# Tuning a nanobody against a bacterial methyltransferase

The target is a putative uroporphyrin-III C-methyltransferase from Lactobacillales, possibly just one domain of it. The modelled site spans helices and loops, mixing tryptophans and leucines with lysines and arginines.

Target sequence: MTKIKLVRIYEHEQPAGYRILVDRLWPRGKSKKDANLDEWVKEIGPSTELRKWFNHDDTKYPEFRQKYIAELEHNPVTVSFVTRVKDELAKQDVLFLYGAKNKEHNQAVVLKEYVEQRL

Starting nanobody: QVQLQESGGGLVQAGGSLRLSCAASGSIVSKFPFGWYRQAPGKLRELVAAISPGDFEAYADSVKGRFTISRDNAKNTVYLQMNSLKAEDTAVYYCNADGRENGLLGEYWGQGTQVTVSS

This is the structural model for those sequences.
């Protein structure tokens, strides 16, 4: 059974699957070849305003989660993103790639939860 | 301090082409991800195309196959080649550079250039 996996793009080992970068910013130091992406869906990431407010402050993570979910619900690309992920899961694992150091408190965690509820 | 200036907009017949340019002050085109956004009257601003410092290109579904983003680091300029233009492409087009999380400058927007596609 295929699944959505969260993968930090800087990890030495990268599992197989359809590789989607879900950060608004490009991972520092990565060439196109090294990143080896299938897609970069920049617009699914949290807004610049929300990122400025969060500023990597883990104490704000619960509120960040709520605000990002609200952004996803009003984001015009969300429906097509969920559909694309659903279609690709019929074929293979889908990897949500992200750059953040905190593997537990980042936007990709929220996005995976959001998408899984709508599969 | 960083300034972005768009040019190349105008009136064009459906099926025609335009090339937009975004000239950046400072040598940031090689360092920042750049994007083209557009906003039609009464609509939300949407991402059209983005290019990473690593040369990965991302496109909105509505423009795939018709638009191409590129950059020239020596000229410190990002381009949007728009082919097979449709009335739905009518909008103000904005250049965006977003490098804050790379330890560099923040987010920057140009003032916009009008593209009008007549049928």

All structures and outcomes here are computed, and none is measured in an experiment. Each design makes one substitution in the template, meaning the best nanobody so far. Numbering runs sequentially along each chain, without an antibody scheme.

## 1. What does D98→N do in CDR3?

Prediction: The modelled interaction gets weaker.

The nanobody's D98 forms a salt bridge with target R51, hydrogen-bonds to T48 and rests against L25. Asparagine has a similar shape but no charge, so losing the salt bridge is a likely cause, although the variant cannot be placed reliably on the target.

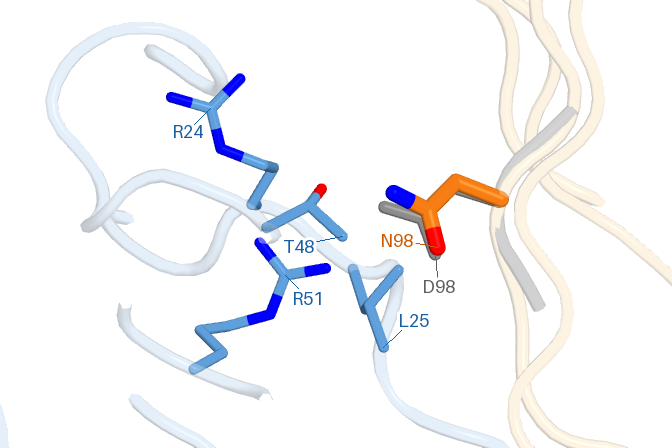
D98→N is overlaid on the template's pose near target R24, L25, T48 and R51, with the old side chain gray, the new one orange and target residues blue. Only one of the repeated predictions is pictured each time, with dashes for its possible hydrogen bonds; only those that persist from model to model count as bonds in the text.

## 2. How does P53→S fare in CDR2?

Prediction: This design comes out behind the starting nanobody.

P53 lies against target W26, and the serine variant has no dependable pose. In this template, proline's ring may help through that contact or by restraining the loop.

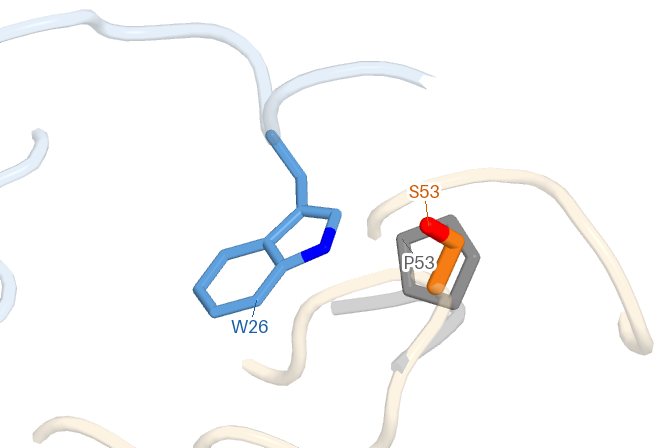
P53→S is overlaid on the template's pose beside target W26.

## 3. What follows from G54→L in CDR2?

Prediction: Computed affinity falls.

G54 makes a backbone-to-backbone hydrogen bond with target K32. Glycine allows backbone angles that leucine disfavors, so the substitution may distort this turn, though the resulting geometry is uncertain.

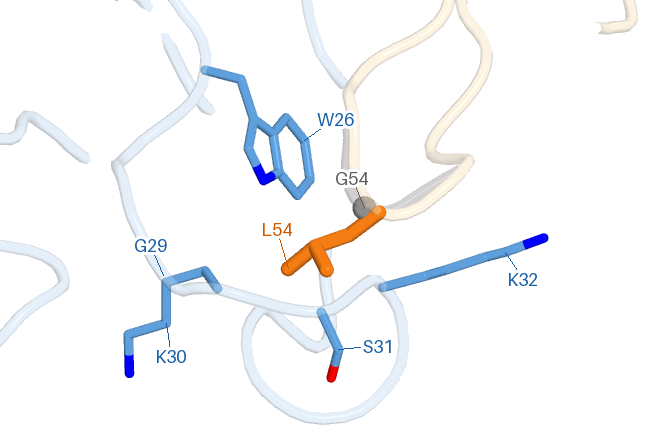
G54→L is overlaid on the template's pose near target W26, G29, K30, S31 and K32.

## 4. What is the effect of E101→M in CDR3?

Prediction: The substitution is expected to reduce affinity.

Like D98, the nanobody's E101 pairs with target R51. The variant has no convincing placement, but neutral methionine cannot form a salt bridge, which suggests that negative charge near R51 is useful.

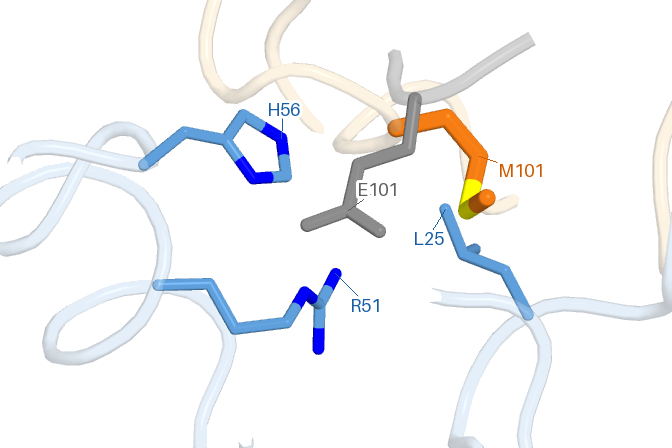
E101→M is overlaid on the template's pose near target L25, R51 and H56.

## 5. What happens with F56→Y in CDR2?

Prediction: Computed affinity is essentially unchanged, and the starting nanobody remains the template.

F56 nestles among target W26, K32, L37, E39 and W40. Tyrosine keeps these contacts except for E39. The shared aromatic ring appears to do the work, with no net benefit from the hydroxyl.

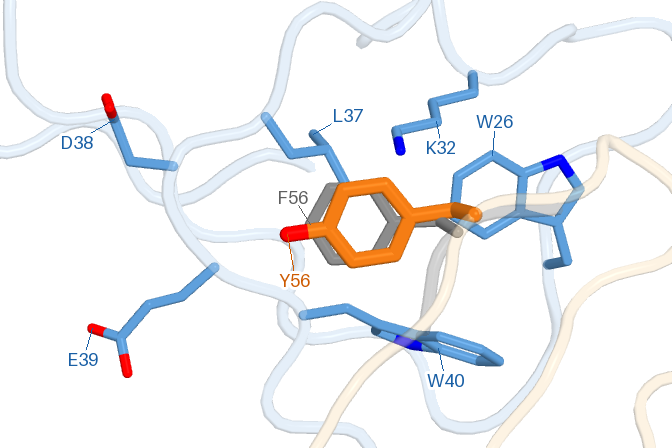
F56→Y is shown among target W26, K32, L37, D38, E39 and W40.

## 6. How does A58→V in CDR2 compare?

Prediction: Computed affinity rises, and this design becomes the template.

Alanine hardly reaches target W40, whereas valine's branched side chain packs against it, plausibly burying more nonpolar surface. In the framework, Y37 gains a hydrogen bond to target K42, while D61 loses its salt bridge with target R84.

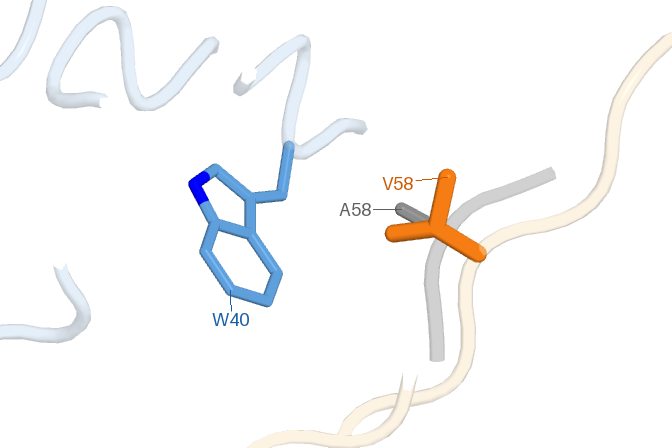
A58→V is shown beside target W40.

## 7. What does F56→V do?

Prediction: The modelled interaction gets much weaker.

Valine is hydrophobic, but probably too short to replace a ring that reaches target W26, W40 and their neighbors. No trustworthy pose emerges for this design.

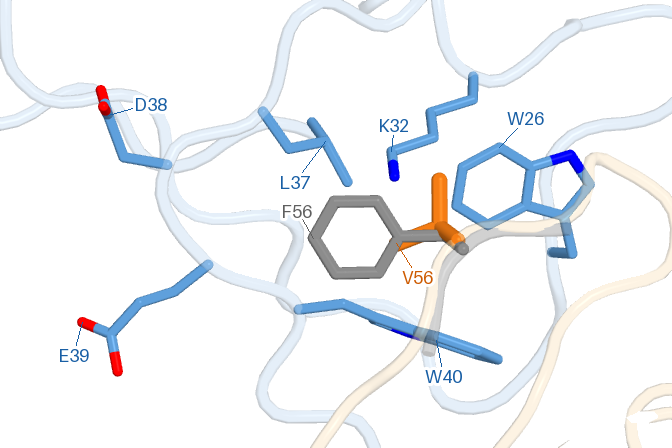
F56→V appears with target W26, K32, L37, D38, E39 and W40.

## 8. How does F56→W fare?

Prediction: Computed affinity decreases.

Tryptophan keeps the position aromatic, but its larger ring system may fit poorly among target W26, L37 and W40. Its placement is uncertain. Taken together, the substitutions here suggest a preference for a single six-membered ring.

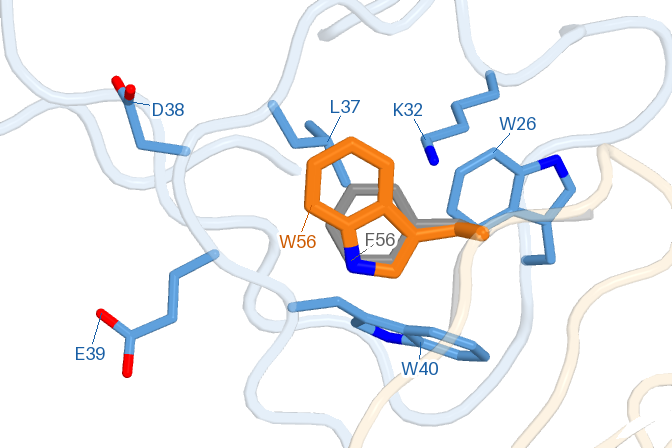
F56→W appears with target W26, K32, L37, D38, E39 and W40.

## 9. What follows from P33→D in CDR1?

Prediction: Computed affinity increases sharply, and D33 joins V58 in the template.

In the preceding template, P33 only grazes target W40. Aspartate sits against L25 and W40 and accepts a hydrogen bond from the backbone of W26, something proline's side chain cannot do.

These gains apparently outweigh two losses: the nanobody's Y37 no longer hydrogen-bonds to target K42, and its R100 no longer rests on target L25.

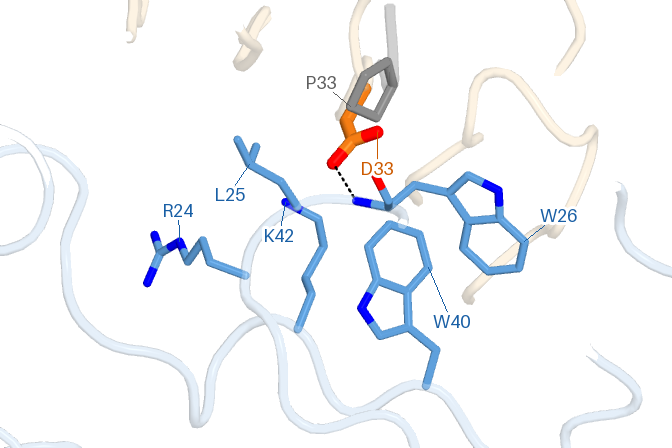
P33→D is shown with target R24, L25, W26, W40 and K42.

## 10. What happens with D55→W in CDR2?

Prediction: Expected affinity holds steady, so the template keeps D55.

Aspartate and tryptophan both merely brush target K32. A large hydrophobic side chain presumably adds little when it has almost nothing to lie against.

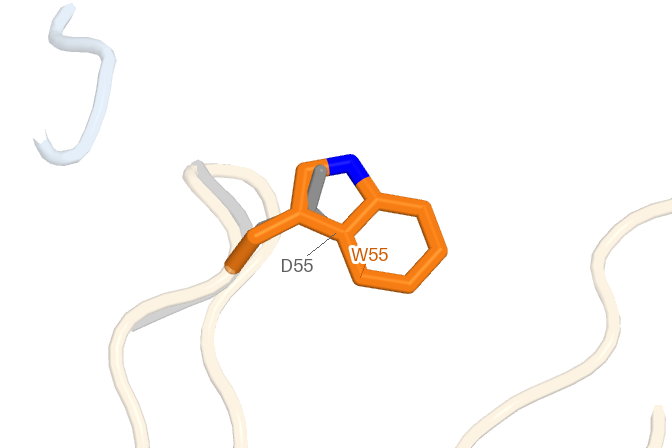
D55→W is shown with no target residue close enough to be drawn.

## 11. What is the effect of S52→L in CDR2?

Prediction: This design comes out far behind the template.

The small S52 tucks against target W26 and W40. Leucine might suit tryptophan chemically, but there is probably no room for it, and the variant has no reliable pose.

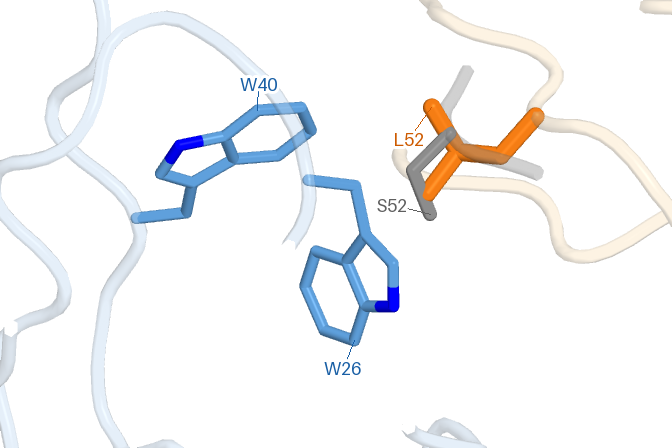
S52→L is shown beside target W26 and W40.

## 12. How does L105→H in CDR3 compare?

Prediction: The modelled interaction is about as strong as before, and L105 stays.

Leucine lies along target R51 and K52, while histidine keeps only the K52 contact. The nanobody's F56 also loses its packing against target K32. Contacts with these long, flexible side chains may contribute little individually.

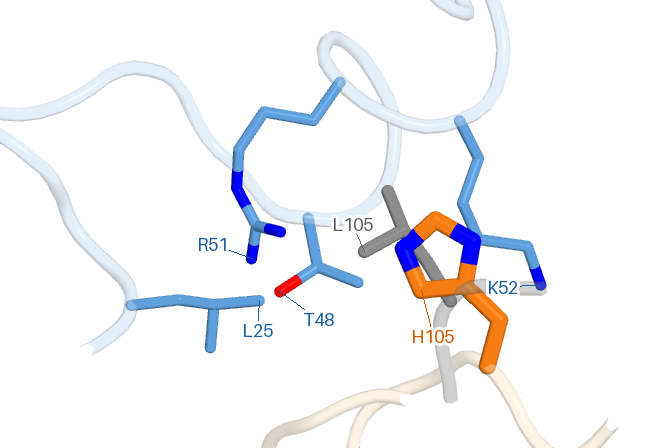
L105→H is shown near target L25, T48, R51 and K52.

## 13. What does S52→R do?

Prediction: Computed affinity falls steeply.

Arginine puts a long, charged side chain where serine meets target W26 and W40, and the complex cannot be modelled with confidence. Since leucine and arginine differ so much chemically, bulk is the likeliest shared problem.

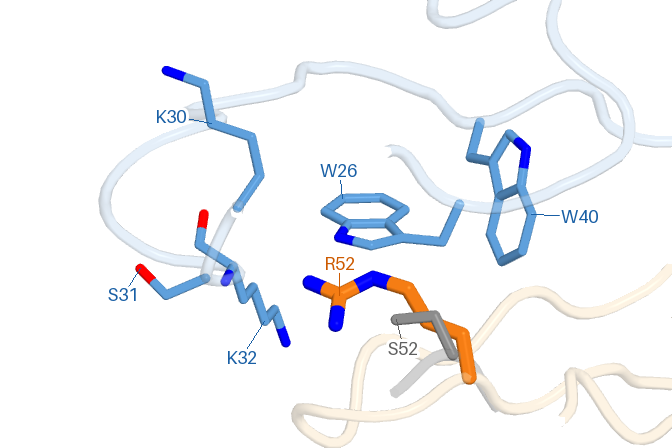
S52→R appears with target W26, K30, S31, K32 and W40.

## 14. How does G99→R fare in CDR3?

Prediction: The substitution is expected to reduce affinity.

Glycine and arginine both make only glancing contact with target L25, so the local contacts do not explain the result. The nanobody's D33 does lose its packing against target W40, hinting at an indirect effect.

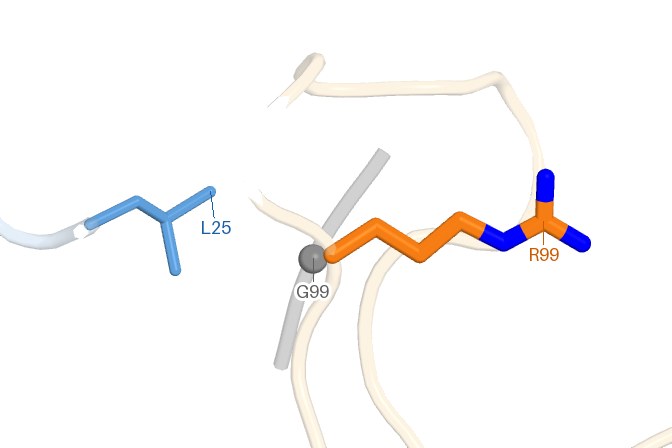
G99→R is shown beside target L25.

## 15. What happens with G99→E?

Prediction: The modelled interaction weakens, and the template keeps G99.

Glutamate also scarcely meets target L25, but other contacts shift. The nanobody's D98 gives up its bonds to target T48 and R51 for a salt bridge with K42, and D33 packs against target W26 in place of L25. With both charges disfavored, glycine's small size or flexibility may be what matters.

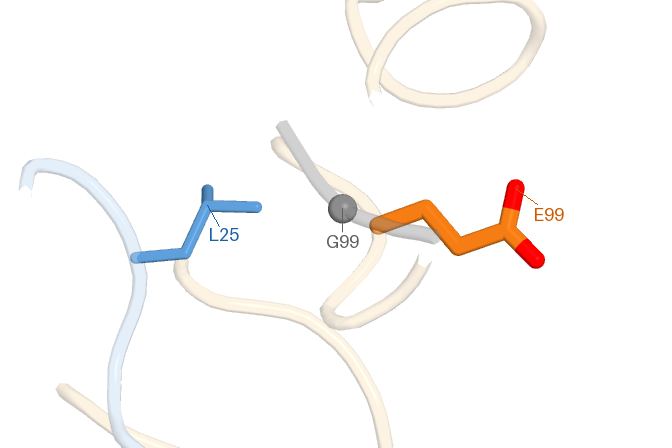
G99→E is shown beside target L25.

## 16. What does P53→S do in the current template?

Prediction: Computed affinity increases, and S53 is carried forward.

Serine has little of proline's contact with target W26, but the nanobody's D33 now packs against W26 in place of L25. Meanwhile, A50 loses its contact with target K42, and D98 its hydrogen bond to target T48.

These contacts do not clearly explain the gain. The same substitution comes out behind in design 2, before V58 and D33 are present. Perhaps their added support makes proline dispensable, though neither can be credited alone.

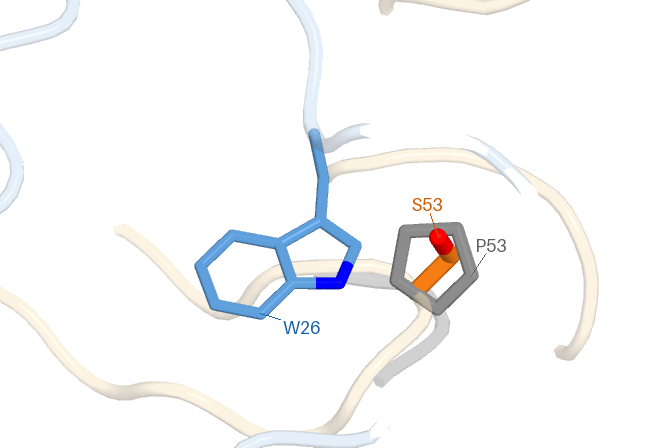
P53→S is shown beside target W26.

## What this target wants from a binder

The best design carries P33→D/P53→S/A58→V. It comes out far ahead of the starting nanobody in the prediction, with a confidently modelled interface.

Final nanobody: QVQLQESGGGLVQAGGSLRLSCAASGSIVSKFDFGWYRQAPGKLRELVAAISSGDFEVYADSVKGRFTISRDNAKNTVYLQMNSLKAEDTAVYYCNADGRENGLLGEYWGQGTQVTVSS

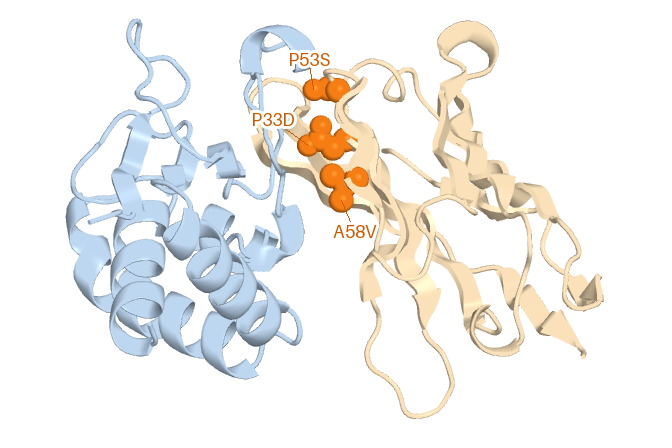
The final complex shows the target in pale blue and the nanobody in pale orange, with the side chains of P33→D/P53→S/A58→V as orange spheres.

The predictions favor a close fit around target W26 and W40. On the nanobody, that means aspartate at 33 to bond with the W26 backbone, a small serine at 52, phenylalanine or tyrosine at 56, and valine at 58 to reach W40. Serine at 53 is favored in the template containing D33 and V58.

They also favor negative charge near target R51. D98 keeps that salt bridge in the final model, while the evidence for E101 comes from the starting design. Around this core, the nanobody's E107 hydrogen-bonds to target T48, and framework Y37 and L47 meet target E43, although none of these is varied.

Positions 55 and 105 tolerate the substitutions tried, without gain. The predictions argue against adding bulk at 52, replacing the ring at 56 with valine or tryptophan, neutralizing 98 or 101, and putting large side chains in place of the glycines at 54 and 99.